# Substitutions in a minibinder against an S1 motif domain-containing protein

The target was an S1 motif domain-containing protein.

Target sequence: MPRSFKDHPVTRPGASSRERAPHGEPRPLARLGEVAFLKVVTVNDTGAFLDWGLPKDLLLPYGEQRSRPGVGKRVLVMVHEDARGRPLASMRLDKFIADEASGLSQGDKVELTIAEATDLGVKAVVDHRFWGLIYHDDMPQPLRRGQRLDGYVRRIRDDGRLDLALVPPGPARLDVVGDQILAALGRNQGYLTLSDKSPADEIKTRLGMSKSAFKQAIGRLYKRRLIAIEERGIRLLPDTENP

Starting binder sequence: MDEELERFDEILLREAEEVGGDDFSVRNAALWLIAMIRRAWRESRDRGLTFREVLREFGERLAAAYGRAASGESPEMRYIYRVLERLREEAREA

A model of the two together, with the target as the first chain:
């Protein structure tokens, strides 16, 4: 006969330390040390419980909440451990994500998770470790919170803060011309009224390049699927590989 | 001059609240649009354009950028289309 011991809620001993990924087991949506945008499944006296892709939901304790999320809402959290090694979520990302980057160089490809809107642009978490800024001028369209995408270190400021770009750097000479066109597209909401039919003097006046350089660059950008070429202009393509 | 910019900022933020309340994606779109319109205004200074003319040009570029991709049902896309309509209204001359 079961003991009266079963009349109390049973805490699963060592459950967090026993999770395994291989052999057909569920794959988590996030792991320890990662930032993720997770759905609230349940809320009770202990806190919010998040679906992170495993049978046992991830606890977001009240003390780790910046606001009280409702069931069905998604929240951006860091997955970390309590003092006993049990996985927990925290909305208090500044406890884990550093303002000053280390171990990165200009041009490095990084993974971004979109976090907060600001007047200057969007704050993103870089490689789950650092804050970085994507300026509005470098965004051809708005980004969504929790969106994961590839980015690049555009610049590391003297104080270690990261400026980010969404387009890869190109070869030295080719990148300069192509990057100028991509920057101009970004500043014009993803569309320029310049095409291979535009007069050379208009291209020179508006972009500071020859028509020959312009035609070669848009051809390369088109082949890389970064732009569409239309009769009256060129259009920056959205990142359809990352919806 | 600054009053027109602030008035339109307020319109964009109010419309964002109506579409999505505190939804991050809608608010982020609003802040992005505010920044882009202010940039368009600054860049138009040597051309002698009025604010209405700047909004017209901006609206045409925004419509071109979103016209084909505007199949989404997300709150941010609904907001952007609502802003496109507002831009057309603001650009219309009597």

All structures and outcomes here were predicted rather than measured, and real binding may differ.

1. The first round made A65Q in helix 3 of the binder. The starting design had no reliable placement on the target, so A65 had no contacts to assign. The predicted effect on binding was an improvement. Q65 formed a hydrogen bond to the backbone of target P140, which an alanine side chain cannot do, and this probably helped settle the binder in one position. The variant became the reference, the best design so far and the basis for the next round.

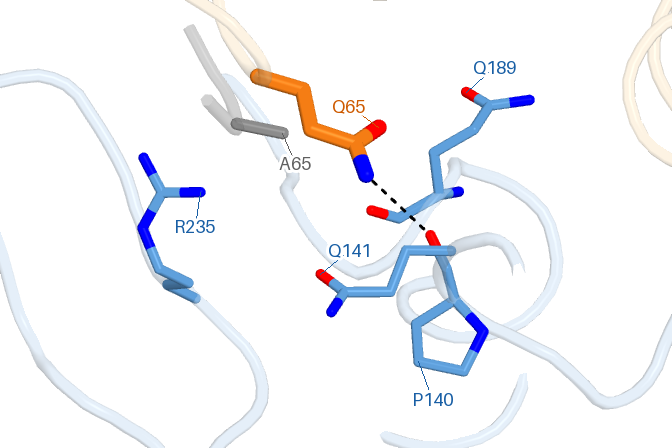
A65Q is shown near target P140, Q141, Q189 and R235, with the old side chain gray, the new one orange and target residues blue. In every panel, a dashed line is a polar contact in that particular model; the description keeps to bonds found in a majority of the models.

2. S25N replaced a serine in binder helix 2 that only grazed target R144. The substitution seemed to enhance predicted affinity and was carried forward. N25 rested against R144 and hydrogen-bonded to the backbone of target R145. The longer asparagine likely reached a backbone group that serine could not.

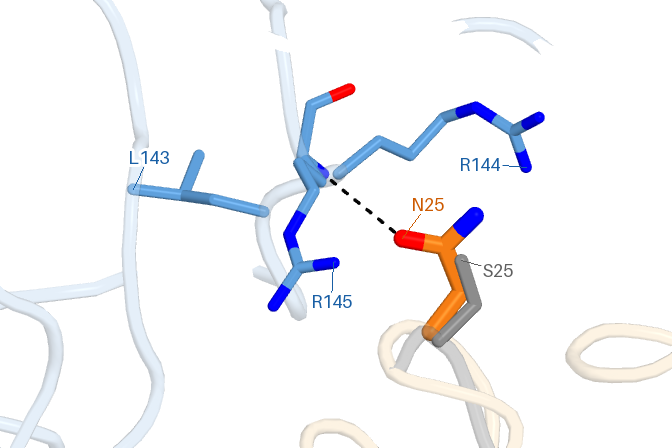
S25N is shown with target L143, R144 and R145.

3. D9R and F24E came together. Binder D9, in helix 1, had no stable target contact, while F24, in helix 2, lay against target I114, A115, E116, A117 and R145. In the modelled complex, the pair enhanced affinity, and both substitutions were kept. R9 formed a salt bridge with target D119, E24 retained only the contact with R145, and binder L31 gained packing against target A117 and T118. Better charge matching or a closer seating of helix 2 may have helped, but neither substitution could be credited alone.

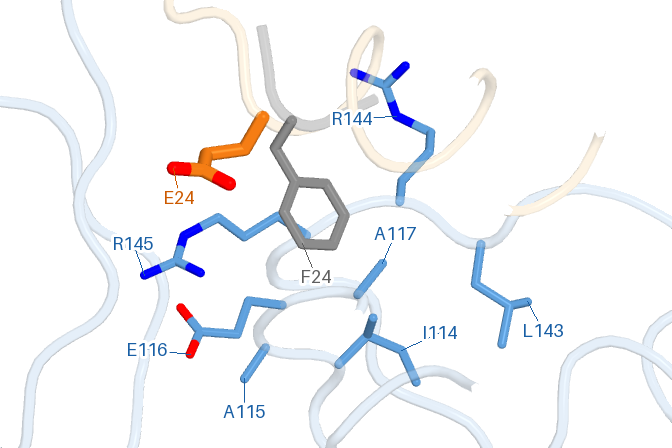
F24E is shown with target I114 to A117 and L143 to R145.

4. A29M and E76V changed a helix 2 alanine that sat against target P142 and a helix 4 glutamate that formed a salt bridge with target R144. Where both were made, predicted affinity fell sharply, and the reference stood. The binder could no longer be placed with confidence. Methionine may have crowded P142, and valine could not supply the salt bridge, but their separate costs were unknown.

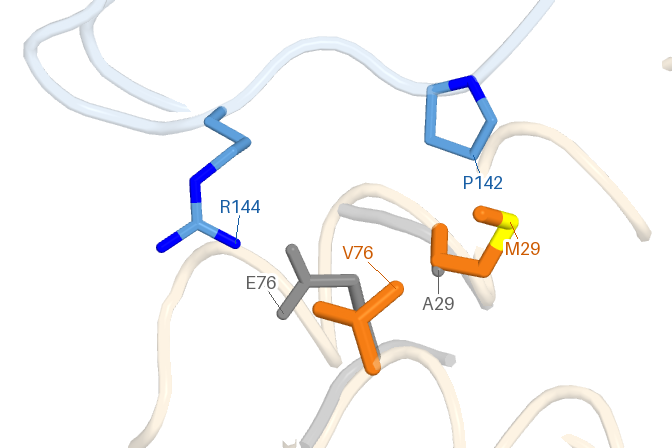
A29M and E76V are laid onto the reference pose beside target P142 and R144.

5. R9H replaced the helix 1 arginine that paired with target D119. Once it was made, the predicted interaction was about as strong as in the reference, which kept R9. H9 had no persistent target contact, and the binder shifted its pose. The salt bridge therefore seemed dispensable, perhaps because exposed charges interact nearly as well with water as with each other.

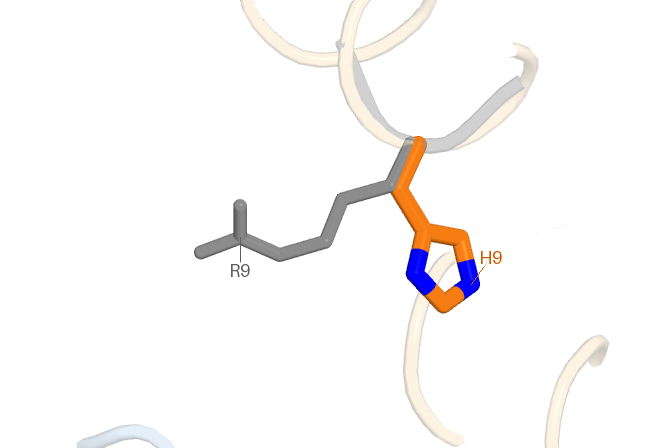
R9H is shown with the old binder laid onto the new pose and no target residue near enough to draw.

6. N28A and E90R were made together. Binder N28, in helix 2, touched target A117 and hydrogen-bonded to the backbone of target L143, whereas E90, in helix 4, had no lasting target contact. For this variant, computed affinity improved, and it became the reference. A28 only brushed A117 and L143, and R90 found no steady partner. The contacts did not explain the gain, which could have come from either substitution or both.

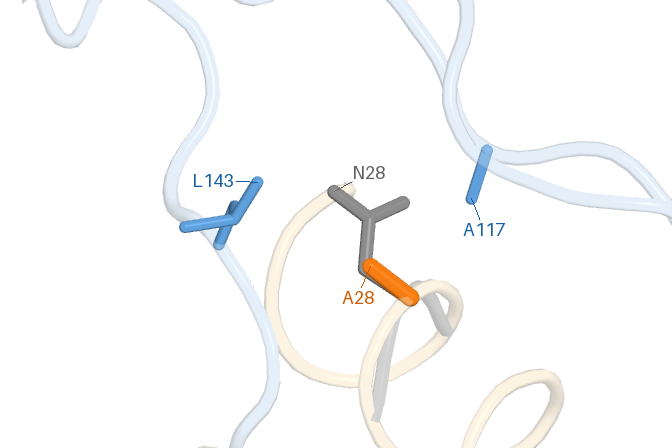
N28A is shown with target A117 and L143, with the old binder laid onto the new pose.

7. W32F changed a helix 2 tryptophan that lay across target H136, M139, P140, Q141 and P142 and hydrogen-bonded to the M139 backbone. Judged against the reference, the expected effect was a reduction in binding, so W32 stayed. F32 still touched M139, Q141 and P142 but lost H136, P140 and the hydrogen bond. Phenylalanine is smaller and lacks the ring NH of tryptophan, and both differences probably mattered.

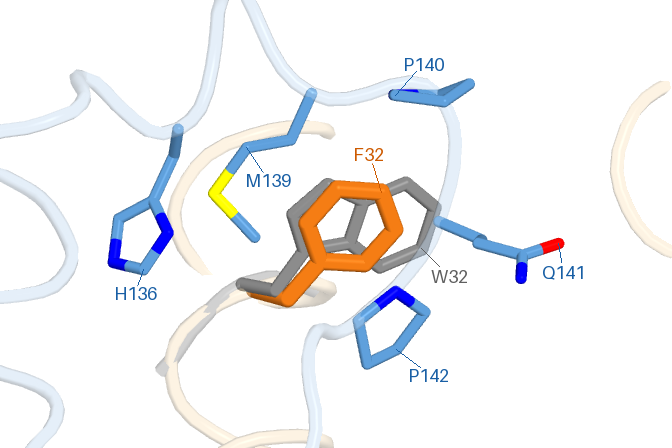
W32F is shown with target H136 and M139 to P142.

8. N25E replaced the helix 2 asparagine that leaned on target R144 and bonded to the R145 backbone. It appeared to diminish modelled affinity and was not kept. E25 preserved both contacts, and binder E24 and R27 gained hydrogen bonds to the backbone of target A117. An acid beside two arginines might have looked attractive, and the contacts offered no clear reason for the decline.

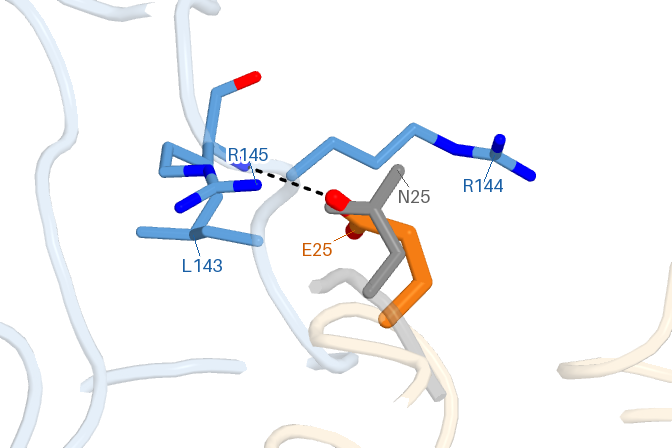
N25E is shown with target L143, R144 and R145.

9. E76K reversed the charge of the helix 4 residue that paired with target R144. In the predicted complex, this was an affinity-reducing change, and E76 was retained. K76 made no stable target contact. The likely cause was the lost salt bridge, possibly compounded by repulsion between lysine and R144. Losing that bridge may also have contributed in round 4.

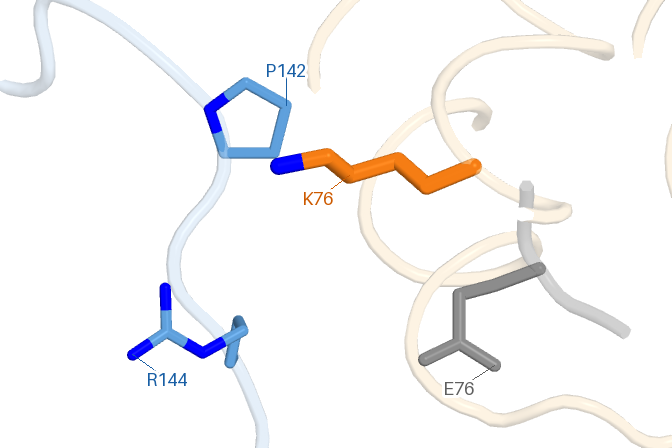
E76K is shown with target P142 and R144.

10. W32V returned to the helix 2 tryptophan that covered target H136 and M139 to P142. With valine there, predicted affinity dropped steeply, and the reference was unchanged. No dependable binding pose emerged. Valine offers much less surface than either aromatic residue, has no side-chain hydrogen bond donor and favors helices only weakly, which plausibly explained why it fared worse than phenylalanine.

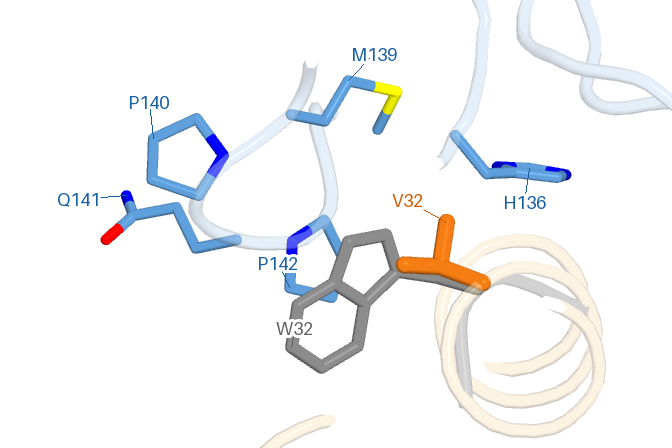
W32V is laid onto the reference pose beside target H136 and M139 to P142.

11. R61D reversed the charge of a helix 3 arginine that made only glancing contact with target Q189. After the substitution, the computed interaction was roughly preserved, and the reference kept R61. D61 had no consistent target contact. This position probably lay too far toward the rim of the interface for its charge to matter much.

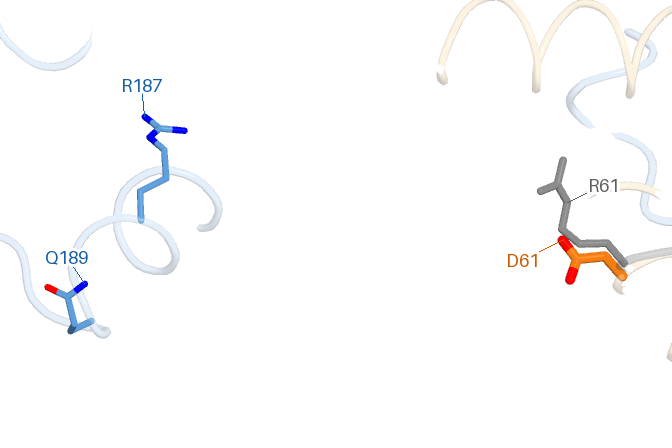
R61D is shown with target R187 and Q189.

12. A28M lengthened the helix 2 residue that lightly touched target A117 and L143. For this variant, predicted affinity held about steady, so A28 remained. M28 packed against target I114, E116, A117, R144 and R145, while binder E24 gained contact with E116 and a hydrogen bond to the A117 backbone. There was evidently room for a larger residue, but the cost of ordering a flexible methionine may have offset the added contacts.

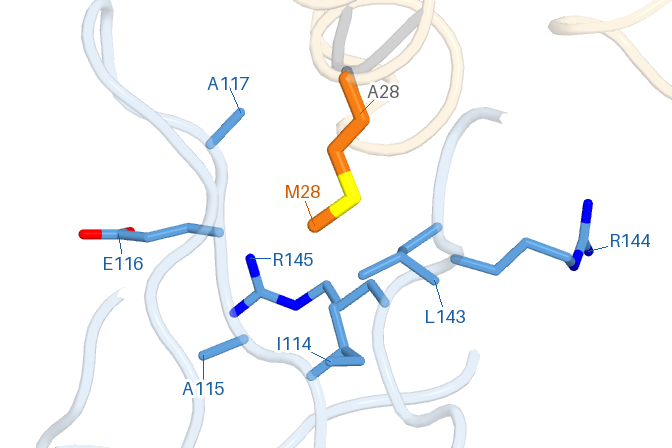
A28M is shown with target I114 to A117 and L143 to R145.

13. L31Q and R39N both altered helix 2. Binder L31 rested on target A117 and T118. Binder R39 engaged target D137 through packing, a salt bridge and a hydrogen bond to its backbone, and also lay against the like-charged target R187. The predicted effect was a large reduction in binding, and neither substitution was kept. Q31 touched only A117, and N39 made just a hydrogen bond to D137. The salt bridges from binder R9 to target D119 and from binder R42 to D137 also disappeared. Reduced hydrophobic packing and lost charge pairing were both plausible causes, which this round could not separate.

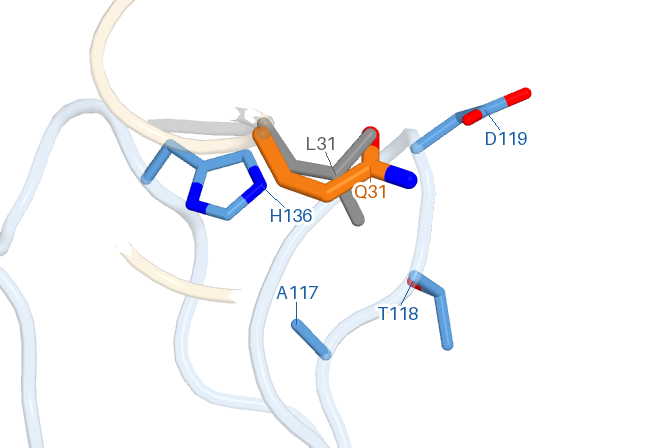
L31Q is shown with target A117, T118, D119 and H136.

14. L31Y and A35L enlarged two helix 2 residues, the leucine against target A117 and T118 and the alanine against target H136. Together they seemed to diminish predicted affinity greatly, and the reference stood. The variant had no trustworthy placement on the target. One or both side chains may have been too bulky for the helix to lie close.

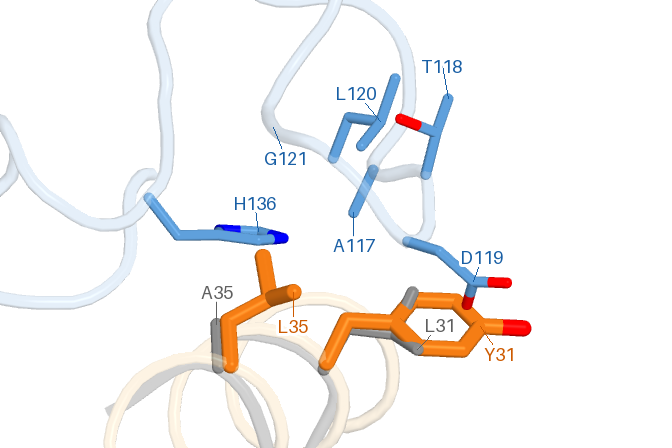
L31Y and A35L are laid onto the reference pose beside target A117 to G121 and H136.

15. E43A shortened a helix 2 glutamate that skimmed target R206. In the modelled complex, the change was about neutral for affinity and was not carried forward. A43 lightly touched target D201, and binder R42 lost its salt bridge with target D137. This suggested that neither the glutamate nor that bridge was essential.

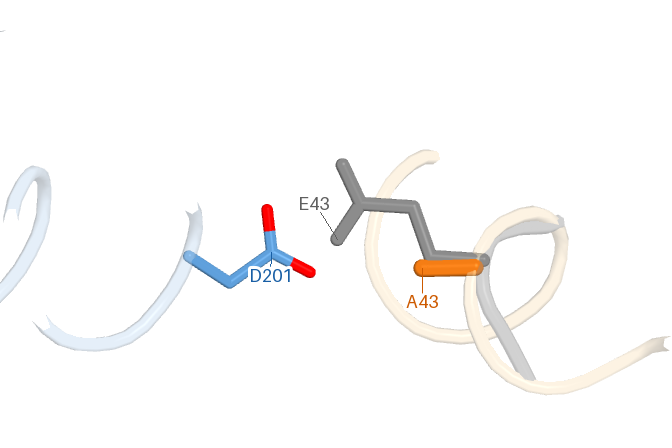
E43A is shown with target D201, with the old binder laid onto the new pose.

16. N25Q and W32I changed two helix 2 residues that hydrogen-bonded to the target backbone. N25 contacted target R144 and R145, and W32 covered target H136 and M139 to P142. Where both substitutions were made, expected affinity fell far below that of the reference, and neither was kept. The binder's position became uncertain. Given rounds 7 and 10, losing tryptophan was a likely contributor, although the effect of N25Q was not isolated.

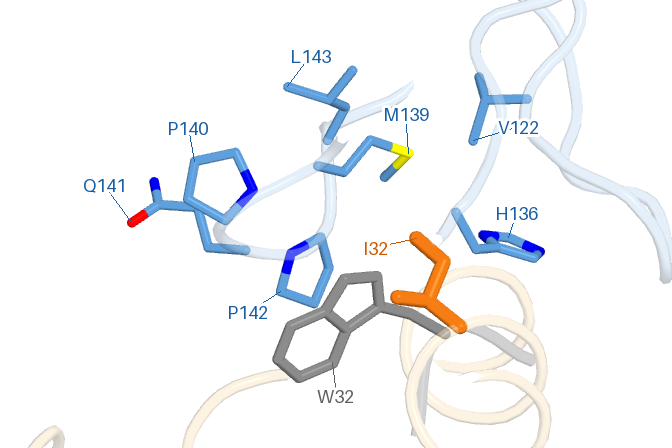
W32I is laid onto the reference pose beside target V122, H136 and M139 to L143.

The best design overall came from round 6. It carried D9R, F24E, S25N, N28A, A65Q and E90R, had a confidently modelled interface, and was predicted to bind far better than the start.

Final binder sequence: MDEELERFREILLREAEEVGGDDENVRAAALWLIAMIRRAWRESRDRGLTFREVLREFGERLAAQYGRAASGESPEMRYIYRVLERLRERAREA

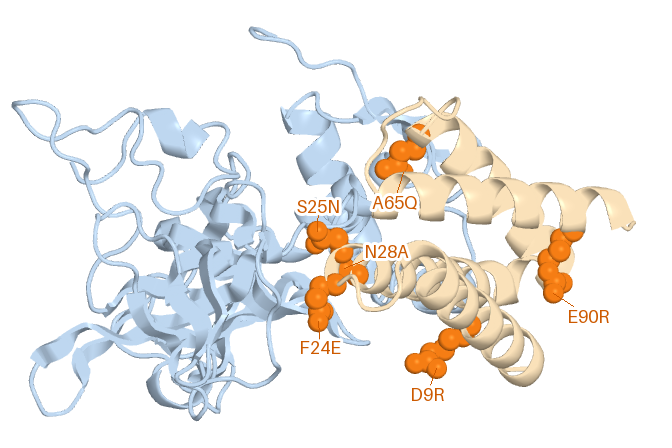
The final complex is shown with the target pale blue, the binder pale orange and side chains that differ from the start as orange spheres.

The predictions favored a binder that laid helix 2 along target H136 to R145, with tryptophan at position 32 providing broad packing and a hydrogen bond to the target backbone. They also favored neutral amides that reached that backbone, N25 and Q65, and an acid at position 76 facing target R144. Small A29 and A35, hydrophobic L31 and positive R39 opposite target D137 appeared worth retaining, though each was changed only alongside another substitution. Binder positions 9, 28, 43 and 61 tolerated the single substitutions tried. The predictions argued against shrinking W32, placing an acid at position 25 or a positive charge at 76, and, less certainly, adding bulk at 29, 31 or 35.